The target is the 4'-phosphopantetheinyl transferase family protein from *Capnocytophaga granulosa*, possibly one domain of it.

Target sequence: GIDIERCTPRILRLAPRFTPWQAPPDMDELTQIQAYTQLWTIKEALYKIANQPSVRFYEDLQIPHFQALAPHQQALIIHPEGDKVYEVQSFFWEGYIWSMTSEK

Starting nanobody, numbered sequentially along the chain: EVQLVESGGGVVQPGGSLRLSCAASGSVVGVIFDAWYRQAPGKQRELVALILSDDRPLSADSVKGRFTISRVNAKDTVYLQMNSLRPEDTALYYCYMVRSSSRRFVEYWGQGTLVTVSS

Co-folded model of the target and the binder:
Amino acid sequence: GIDIERCTPRILRLAPRFTPWQAPPDMDELTQIQAYTQLWTIKEALYKIANQPSVRFYEDLQIPHFQALAPHQQALIIHPEGDKVYEVQSFFWEGYIWSMTSEK
Amino acid sequence: EVQLVESGGGVVQPGGSLRLSCAASGSVVGVIFDAWYRQAPGKQRELVALILSDDRPLSADSVKGRFTISRVNAKDTVYLQMNSLRPEDTALYYCYMVRSSSRRFVEYWGQGTLVTVSS
């Protein structure tokens, strides 16, 4: 899957609704906006791969050990029969962030 | 093996227009996104425009309103329409395609087509 978003401060207001991750207290606001936007694009890309309306955005689409602004990391979709792990690649360009997900 | 072939580069006066095209030499499936990059002498390669698998186009701020990326999926062809060209647009322009194959991302780069904007 793939998702692209423009970085705006609005993501900070939305963050508690989609992720339990909290930015370190010394991270500046612009970087926080980028990190939460990255998280959102990863979850949206996972949601598109899951292709099921019953998938819970907050609970089932996880990025364990999220590394803010890392271009590569792993994410997973939680499933009762066993979690499925995905490779994630994120791109950062002119106030946009997009993330691509593929199976491990 | 798939190869990308760019064309449409050349010399043009300021304010002129060019249309770059990029065609894949083989069948490519699993579109993720396509893009155009450019590299001016002495500078790093920079992303100029991209188009997602749903045909949503985006352009860099420096070329917004002047450059438009488009794609014709039936021909595996990507275009860059360049209008109101400026001397600072002089660069080698590269086509870039990302595809999904066998559950992995595969990247394809063109060899580049030269655009020179001078009076």
């Amino acid at each position: 899957g793939i998702d692209i978003e423009r970085c705006t401060p609005r993501i900070l207001r939305l963050a508690p609704r989609f992720t339990p991750w909290q930015a370190p207290p010394d991270m500046d606001e612009l970087t926080q906006i980028q990190a939460y936007t990255q998280l959102w694009t990863i979850k949206e890309a996972l949601y598109k791969i899951a292709n099921q309306p019953s998938v819970r955005f907050y609970e089932d689409l996880q990025i364990p050990h999220f590394q803010a602004l890392a271009p590569h990391q792993q994410a997973l979709i939680i499933h009762p029969e066993g979690d499925k792990v995905y490779e994630v690649q994120s791109f950062f360009w002119e106030g946009y962030i997009w993330s691509m997900t593929s199976e491990k | 093996e798939v190869q990308l072939v760019e064309s449409g580069g050349g010399v043009v006066q300021p304010g002129g227009s060019l249309r770059l095209s990029c065609a894949a030499s083989g069948s490519v499936v699993g579109v993720i996104f396509d893009a155009w990059y450019r590299q001016a002498p002495g500078k790093q390669r920079e992303l100029v425009a991209l188009i997602l698998s749903d045909d949503r186009p985006l352009s860099a701020d420096s070329v917004k309103g002047r450059f438009t990326i488009s794609r014709v999926n039936a021909k595996d062809t990507v275009y860059l329409q360049m209008n109101s060209l400026r001397p600072e647009d002089t660069a080698l322009y590269y086509c870039y395609m990302v595809r999904s194959s066998s559950r992995r991302f595969v990247e394809y780069w063109g060899q580049g087509t030269l655009v020179t904007v001078s009076s």

Nothing here was measured: the structures are modelled, and each statement about binding reflects how a structure prediction model scored that variant's interface.

The first variant carried p.Arg56Met. Arg56, in the nanobody's second binding loop (CDR2), made only marginal contact with the target's Ile4. Predicted binding was essentially unchanged, so the working design stayed as it was. Met56 touched Ile4 just as lightly, and the neighboring Phe33 lost its contact with Ile2. A side chain with so little contact probably had little to lose, even when its charge was removed.

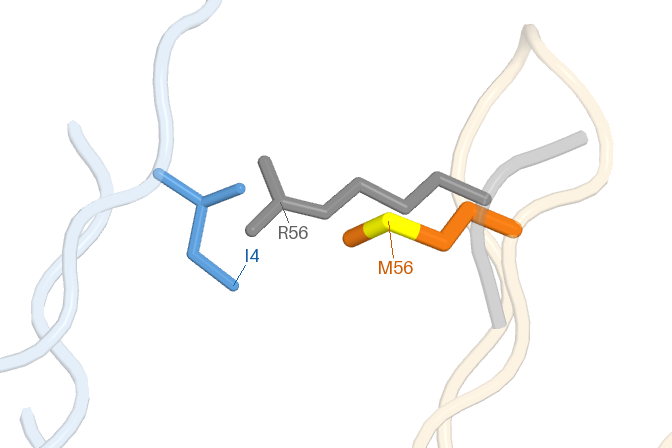
Close-up of p.Arg56Met near the target's Ile4, with the old side chain gray, the new one orange and the target blue. These views use one predicted model apiece and draw its polar contacts as dashes; only those that persist from model to model count as bonds in the text.

Next came p.Phe33Val+p.Ser53Ala+p.Leu58Met+p.Phe105Tyr. Phe33, in CDR1, lay against target residues Ile2, Phe91, Trp98 and Met100. Ser53 grazed Ile2, Leu58 packed against Ile4, Trp93 and Tyr96, and Phe105, in CDR3, covered Met100, Thr101 and Ser102. The variant came out behind in the prediction and was not carried forward. The model could not place it reliably against the target, so there were no new contacts to read, and four simultaneous swaps left no way to assign the loss.

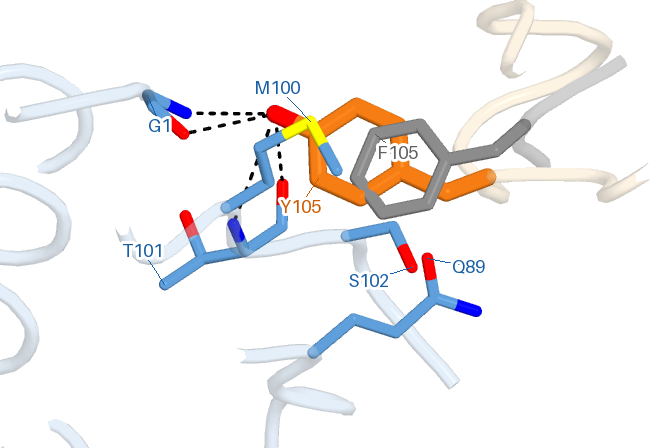
Close-up of p.Phe105Tyr, one of the four swaps, with the target's Gly1, Gln89, Met100, Thr101 and Ser102.

The third variant combined p.Leu50Val+p.Arg56Val+p.Leu58Ile+p.Arg103Ser. Leu50 packed against Trp93 and Trp98 of the target, Arg56 barely reached Ile4, and Leu58 sat on Ile4, Trp93 and Tyr96. Arg103, in CDR3, formed a salt bridge with Glu103. By the model, this variant was about as likely to bind as its parent, and the working design did not change. Val50 kept Trp93 but not Trp98, Ile58 kept Trp93 and Tyr96 but not Ile4, Val56 touched nothing steadily, and Ser103 only brushed Ser102 and Glu103. Ile2 also lost its contacts with Ile32 and Phe33. Why so many lost contacts cost so little is not explained by the structure.

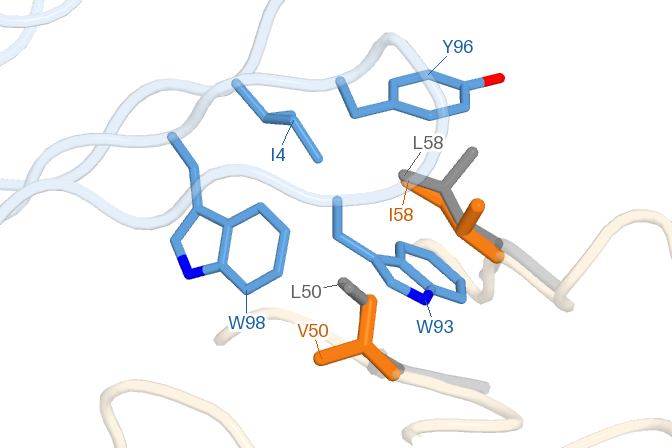
Close-up of p.Leu50Val and p.Leu58Ile with the target's Ile4, Trp93, Tyr96 and Trp98.

Another group followed: p.Ile32Leu+p.Leu52Trp+p.Ser59Ile+p.Phe105Val. Ile32 touched the target's Ile2 and Met100, Leu52 rested on Ile4, Ser59 skimmed Trp93, and Phe105 covered Met100, Thr101 and Ser102. Predicted binding was weaker, and the working design was kept. No dependable placement emerged for the variant. The much larger Trp52 and the smaller Val105 were both plausible culprits, but the group could not separate them.

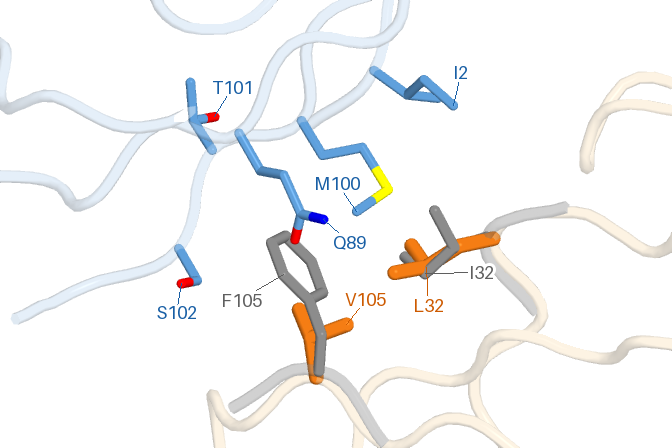
Close-up of p.Ile32Leu and p.Phe105Val, laid onto the earlier design's pose, with the target's Ile2, Gln89, Met100, Thr101 and Ser102.

The next variant held p.Phe33Ile+p.Leu58Met+p.Ser59Thr+p.Phe105Val. Two aromatic rings were replaced: Phe33, which touched Ile2, Phe91, Trp98 and Met100, and Phe105, which touched Met100, Thr101 and Ser102. Leu58 packed against Ile4, Trp93 and Tyr96, while Ser59 only grazed Trp93. The result was a predicted loss, and nothing was carried forward. The modelled position was again unreliable. Losing two rings at once may have stripped away too much nonpolar surface, though the other swaps could have contributed.

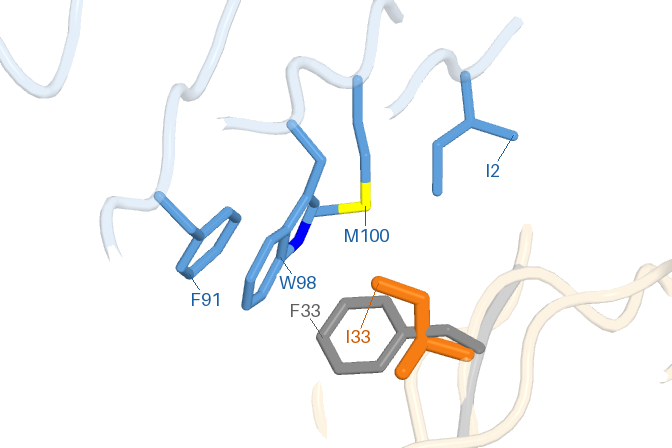
Close-up of p.Phe33Ile with the target's Ile2, Phe91, Trp98 and Met100.

A single swap, p.Phe105Tyr, tested that CDR3 position alone. Phe105 packed against the target's Met100, Thr101 and Ser102. Computed binding went down, and the working design stood. The model gave no trustworthy pose for Tyr105. Since tyrosine is essentially phenylalanine plus a hydroxyl, the added polar group was the likely problem, perhaps because it had no good partner here.

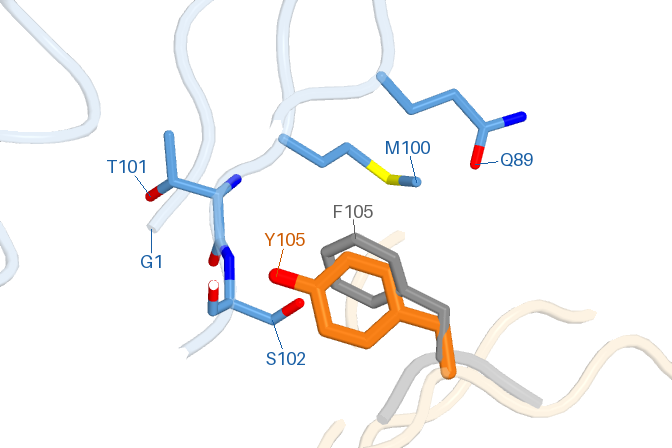
Close-up of p.Phe105Tyr alone, laid onto the earlier design's pose, with the target's Gly1, Gln89, Met100, Thr101 and Ser102.

With p.Val98Tyr, a small CDR3 side chain resting on the target's Met100 gave way to a large aromatic one. The model saw no real difference in binding, and the swap was not adopted. Tyr98 kept Met100 and added Phe91, but Phe33 lost Ile2. The new contact may simply have been offset by the lost one.

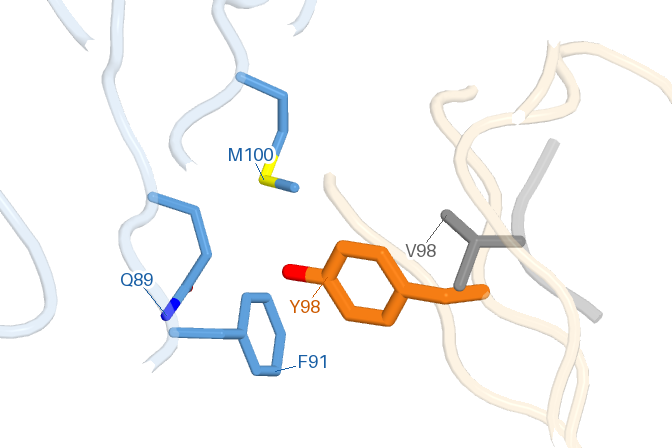
Close-up of p.Val98Tyr with the target's Gln89, Phe91 and Met100.

The following variant brought together p.Phe33Ser+p.Leu50Ile+p.Ser59Ala+p.Val98Pro. Phe33 covered Ile2, Phe91, Trp98 and Met100 of the target, Leu50 sat against Trp93 and Trp98, Ser59 brushed Trp93, and Val98 rested on Met100. This one was less likely to bind, by the model, and the working design remained in place. Its pose was too uncertain to interpret. Putting small, polar Ser33 among nonpolar target residues probably hurt, but the grouping kept that from being proved.

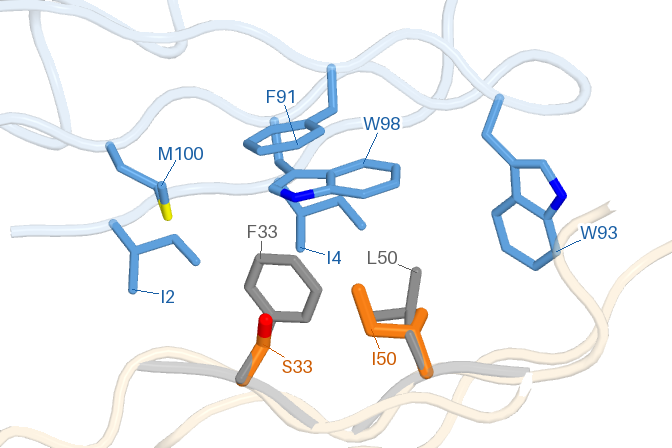
Close-up of p.Phe33Ser and p.Leu50Ile, laid onto the earlier design's pose, with the target's Ile2, Ile4, Phe91, Trp93, Trp98 and Met100.

In p.Arg103Leu, the swapped residue was the CDR3 arginine that packed against the target's Glu103 and paired with it in a salt bridge. The variant fell behind in the prediction and was set aside. Leu103 had no reliable modelled position. A greasy side chain offers nothing to a negative charge, which may explain the loss; the small, polar Ser103 had been tolerated within its group.

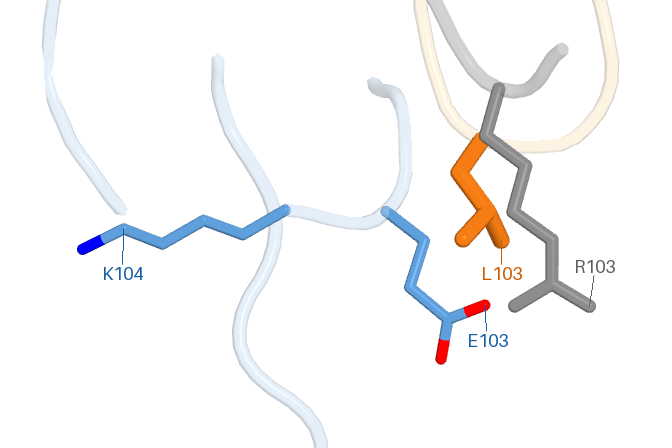
Close-up of p.Arg103Leu with the target's Glu103 and Lys104.

The swap p.Leu58Met was then made by itself. Leu58, in CDR2, packed against the target's Ile4, Trp93 and Tyr96. There was a predicted loss, and the working design was retained. The model did not commit to a placement for Met58. Both residues are nonpolar, so greasiness was not the issue; methionine's longer, more flexible chain may have fitted less well.

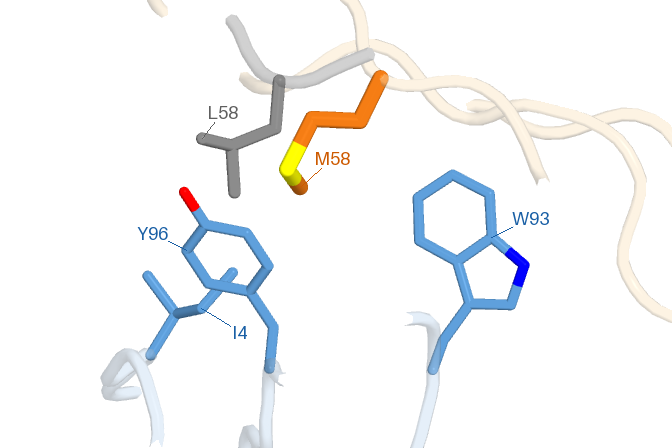
Close-up of p.Leu58Met with the target's Ile4, Trp93 and Tyr96.

The variant p.Arg56Ile returned to the arginine that barely met the target's Ile4. Predicted binding held level, leaving the working design unchanged. Ile56 made no steady contact at all. As with Met56, little contact had been at stake.

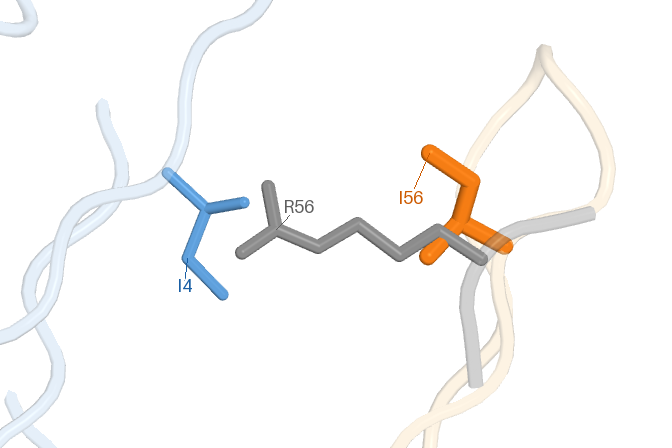
Close-up of p.Arg56Ile with the target's Ile4.

Next, p.Ile32Leu was made alone. Ile32, in CDR1, lay on the target's Ile2 and Met100. The variant came out far ahead in the prediction and became the new working design. Leu32 touched the same two residues, but CDR3 changed around it: Ser100 gained Glu103, Phe105 gained Glu87 and Val88, and Arg103 gave up its salt bridge with Glu103. The large gain probably owed more to this resettled loop than to position 32's own contacts. It also suggests that the earlier group containing Leu32 was held back by its other swaps.

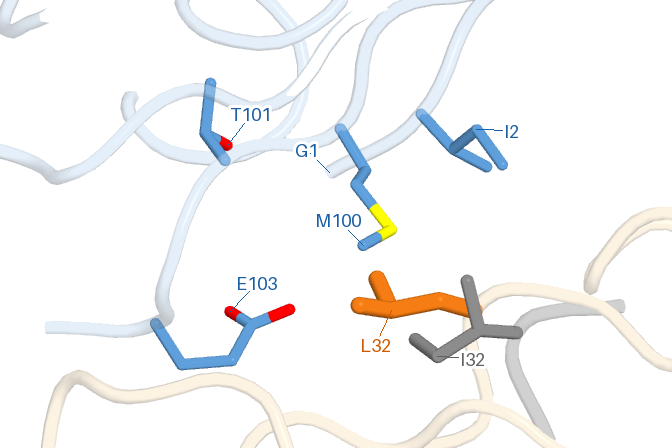
Close-up of p.Ile32Leu with the target's Gly1, Ile2, Met100, Thr101 and Glu103.

On this new background came p.Leu50Asn+p.Ser59Ala+p.Arg103Gln+p.Phe105Thr. Leu50 packed against the target's Trp93 and Trp98, and Ser59 skimmed Trp93. The Arg103 side chain now hydrogen-bonded to the backbone of Val85, and Phe105 spread over Glu87, Val88, Gln89, Met100, Thr101 and Ser102. Predicted binding was far weaker, and the swaps were dropped. No usable pose was found. Replacing two large nonpolar side chains with polar ones was the likeliest cause, though their shares could not be separated.

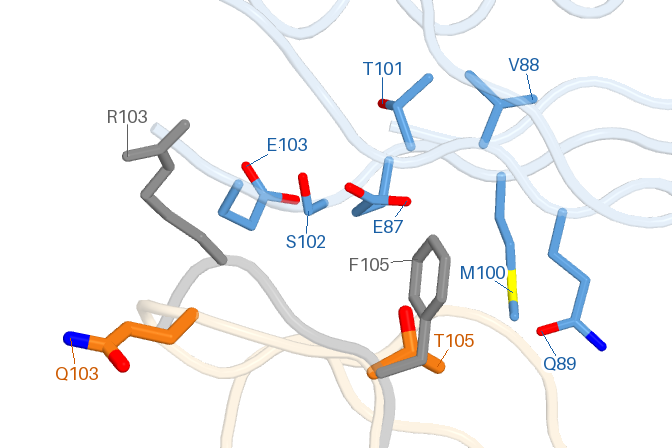
Close-up of p.Arg103Gln and p.Phe105Thr, laid onto the earlier design's pose, with the target's Glu87, Val88, Gln89, Met100, Thr101, Ser102 and Glu103.

In p.Phe105Leu, the same broad CDR3 contact, from Glu87 to Gln89 and from Met100 to Ser102, was handed to a nonpolar side chain without a ring. Computed binding dropped sharply, and the working design was unaltered. Leu105 kept only Met100 and Ser102. The salt bridge between Arg103 and the target's Glu103 returned, yet did not make up the difference. The ring's greater reach was probably what the interface missed.

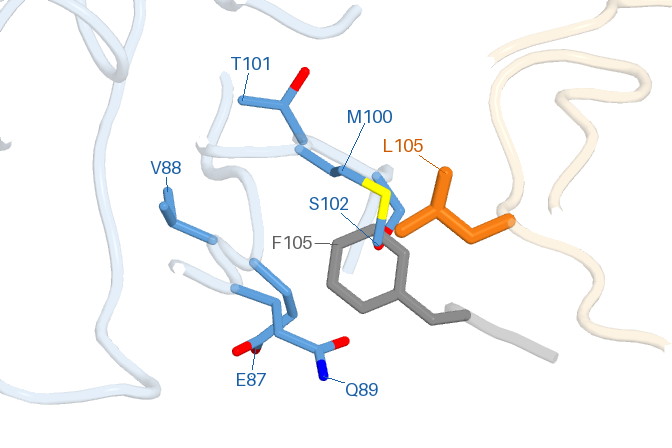
Close-up of p.Phe105Leu with the target's Glu87, Val88, Gln89, Met100, Thr101 and Ser102.

The variant p.Leu52Met changed a CDR2 residue that now packed against both Ile2 and Ile4 of the target. It was much less likely to bind, by the model, and was not kept. Met52 could not be positioned with any assurance. Here too, a longer, more flexible nonpolar chain may have suited the spot poorly.

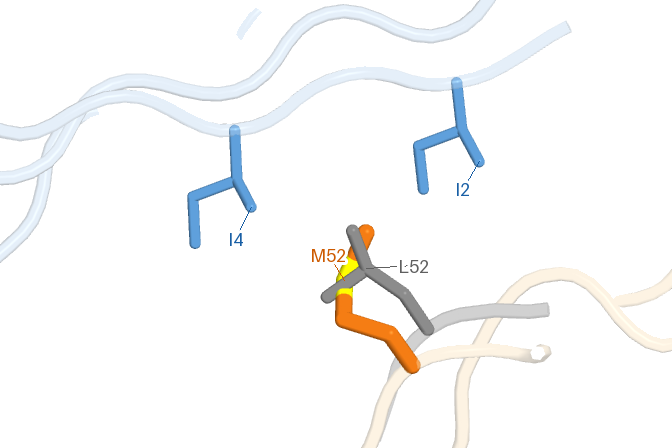
Close-up of p.Leu52Met with the target's Ile2 and Ile4.

A further group was p.Leu32Met+p.Phe33Tyr+p.Leu52Phe+p.Phe105Arg. Leu32 touched Ile2 and Met100 of the target, Phe33 touched Ile2, Phe91, Trp98 and Met100, Leu52 touched Ile2 and Ile4, and Phe105 covered the stretch from Glu87 to Gln89 and from Met100 to Ser102. A large predicted loss followed, so the working design carried on. The variant had no dependable pose. Arg105 put a charge where a nonpolar ring had been, a likely handicap, but four swaps shared the result.

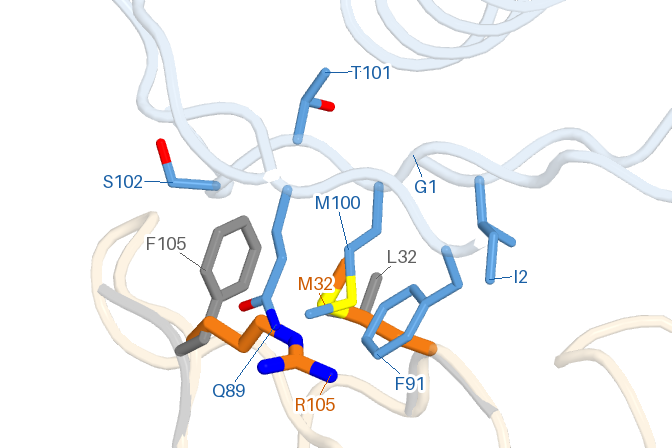
Close-up of p.Leu32Met and p.Phe105Arg, laid onto the earlier design's pose, with the target's Gly1, Ile2, Gln89, Phe91, Met100, Thr101 and Ser102.

With p.Leu52Ile, the residue resting on the target's Ile2 and Ile4 was exchanged for one of equal size, branched closer to the backbone. This was a clear predicted gain, and Ile52 joined the working design. It touched the same two isoleucines, so the contacts alone do not explain the improvement; the different branching may have filled the space better.

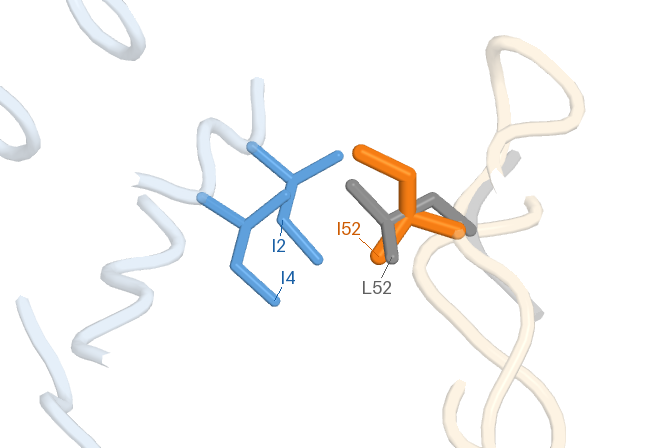
Close-up of p.Leu52Ile with the target's Ile2 and Ile4.

The variant p.Arg104Lys exchanged one positive CDR3 side chain for another, at a residue that barely met the target's Ser102. The prediction came out even, and Arg104 was retained. Lys104 met Ser102 just as lightly. With charge preserved and little contact involved, a neutral result was unsurprising.

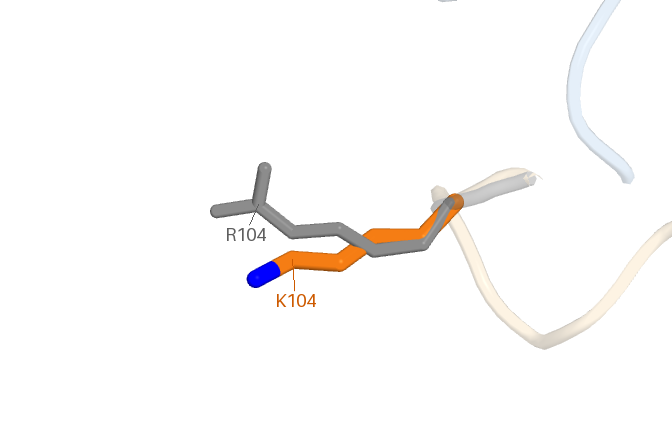
Close-up of p.Arg104Lys, with no target residue close enough to be drawn.

Another variant joined p.Phe33Leu+p.Asp34Met+p.Leu58Val+p.Arg103Gly. Phe33 packed against the target's Ile2, Phe91, Trp98 and Met100, Asp34 had no steady target contact, and Leu58 now reached only Tyr96. Arg103 shared a backbone-to-backbone hydrogen bond with Glu103 and lay against Lys104. Predicted binding was stronger, and all four swaps entered the working design. Leu33 kept just Ile2 and Trp98, while Val58 reached Ile4, Trp93 and Tyr96. Gly103 kept the backbone bond to Glu103 and added one from its backbone to Ser102. Elsewhere, Leu32 gained Gly1, Leu50 exchanged Trp93 for Ile4, and Asp54 formed a salt bridge with Lys48. Removing Arg103's positive charge from beside Lys104 may have helped, but no single swap can claim the gain.

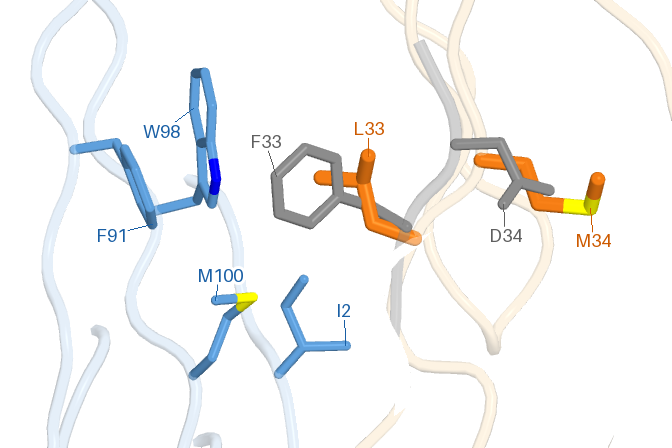
Close-up of p.Phe33Leu and p.Asp34Met with the target's Ile2, Phe91, Trp98 and Met100.

That variant was the best overall, with predicted binding far stronger than the starting design's. It combined p.Ile32Leu, p.Leu52Ile, p.Phe33Leu, p.Asp34Met, p.Leu58Val and p.Arg103Gly.

Final nanobody sequence: EVQLVESGGGVVQPGGSLRLSCAASGSVVGVLLMAWYRQAPGKQRELVALIISDDRPVSADSVKGRFTISRVNAKDTVYLQMNSLRPEDTALYYCYMVRSSSGRFVEYWGQGTLVTVSS

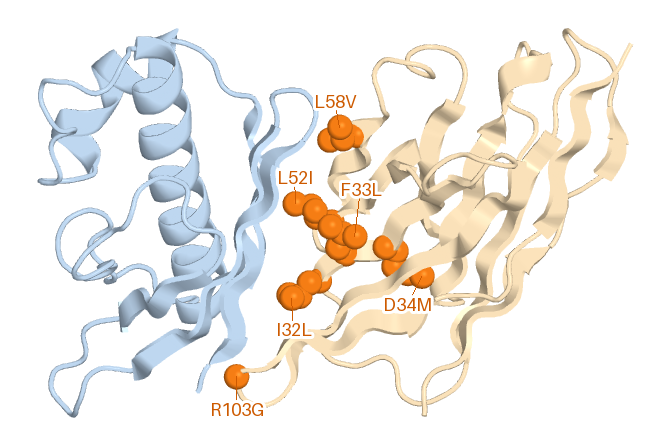
The whole final complex, with the target pale blue, the nanobody pale orange and the side chains that differ from the start shown as orange spheres.

For this target, the predictions favored a snug nonpolar core with a few polar contacts at its edge. The core met the target's Ile2, Ile4, Trp93, Trp98 and Met100. Position 32 favored leucine, and position 52 favored isoleucine over leucine, with methionine much worse. Position 58 did poorly with methionine, while valine and isoleucine were acceptable within groups. Position 33 accepted leucine in the best group; other replacements there appeared only in losing groups. Position 50 is best kept nonpolar, though no swap there was tested alone.

Position 105 gave the firmest lesson: keep phenylalanine. Tyrosine and leucine each lost on their own, and valine, threonine and arginine appeared only in losing groups. Framework residues Leu47 and Ala60 also packed against the tryptophan side of the core and were never varied.

At the edge, Asp54 paired with the target's Lys48, while Arg56 paired with Asp3 and Glu5 in the final model. Arg56 had seemed replaceable when it barely touched the target, so those neutral results may no longer apply. Position 103 did not need its arginine: glycine was accepted in the best group, while leucine alone lost. The predictions therefore advise against long, flexible methionine at positions 52 and 58, polar or smaller replacements for Phe105, and judging any grouped swap as though it had been tested alone.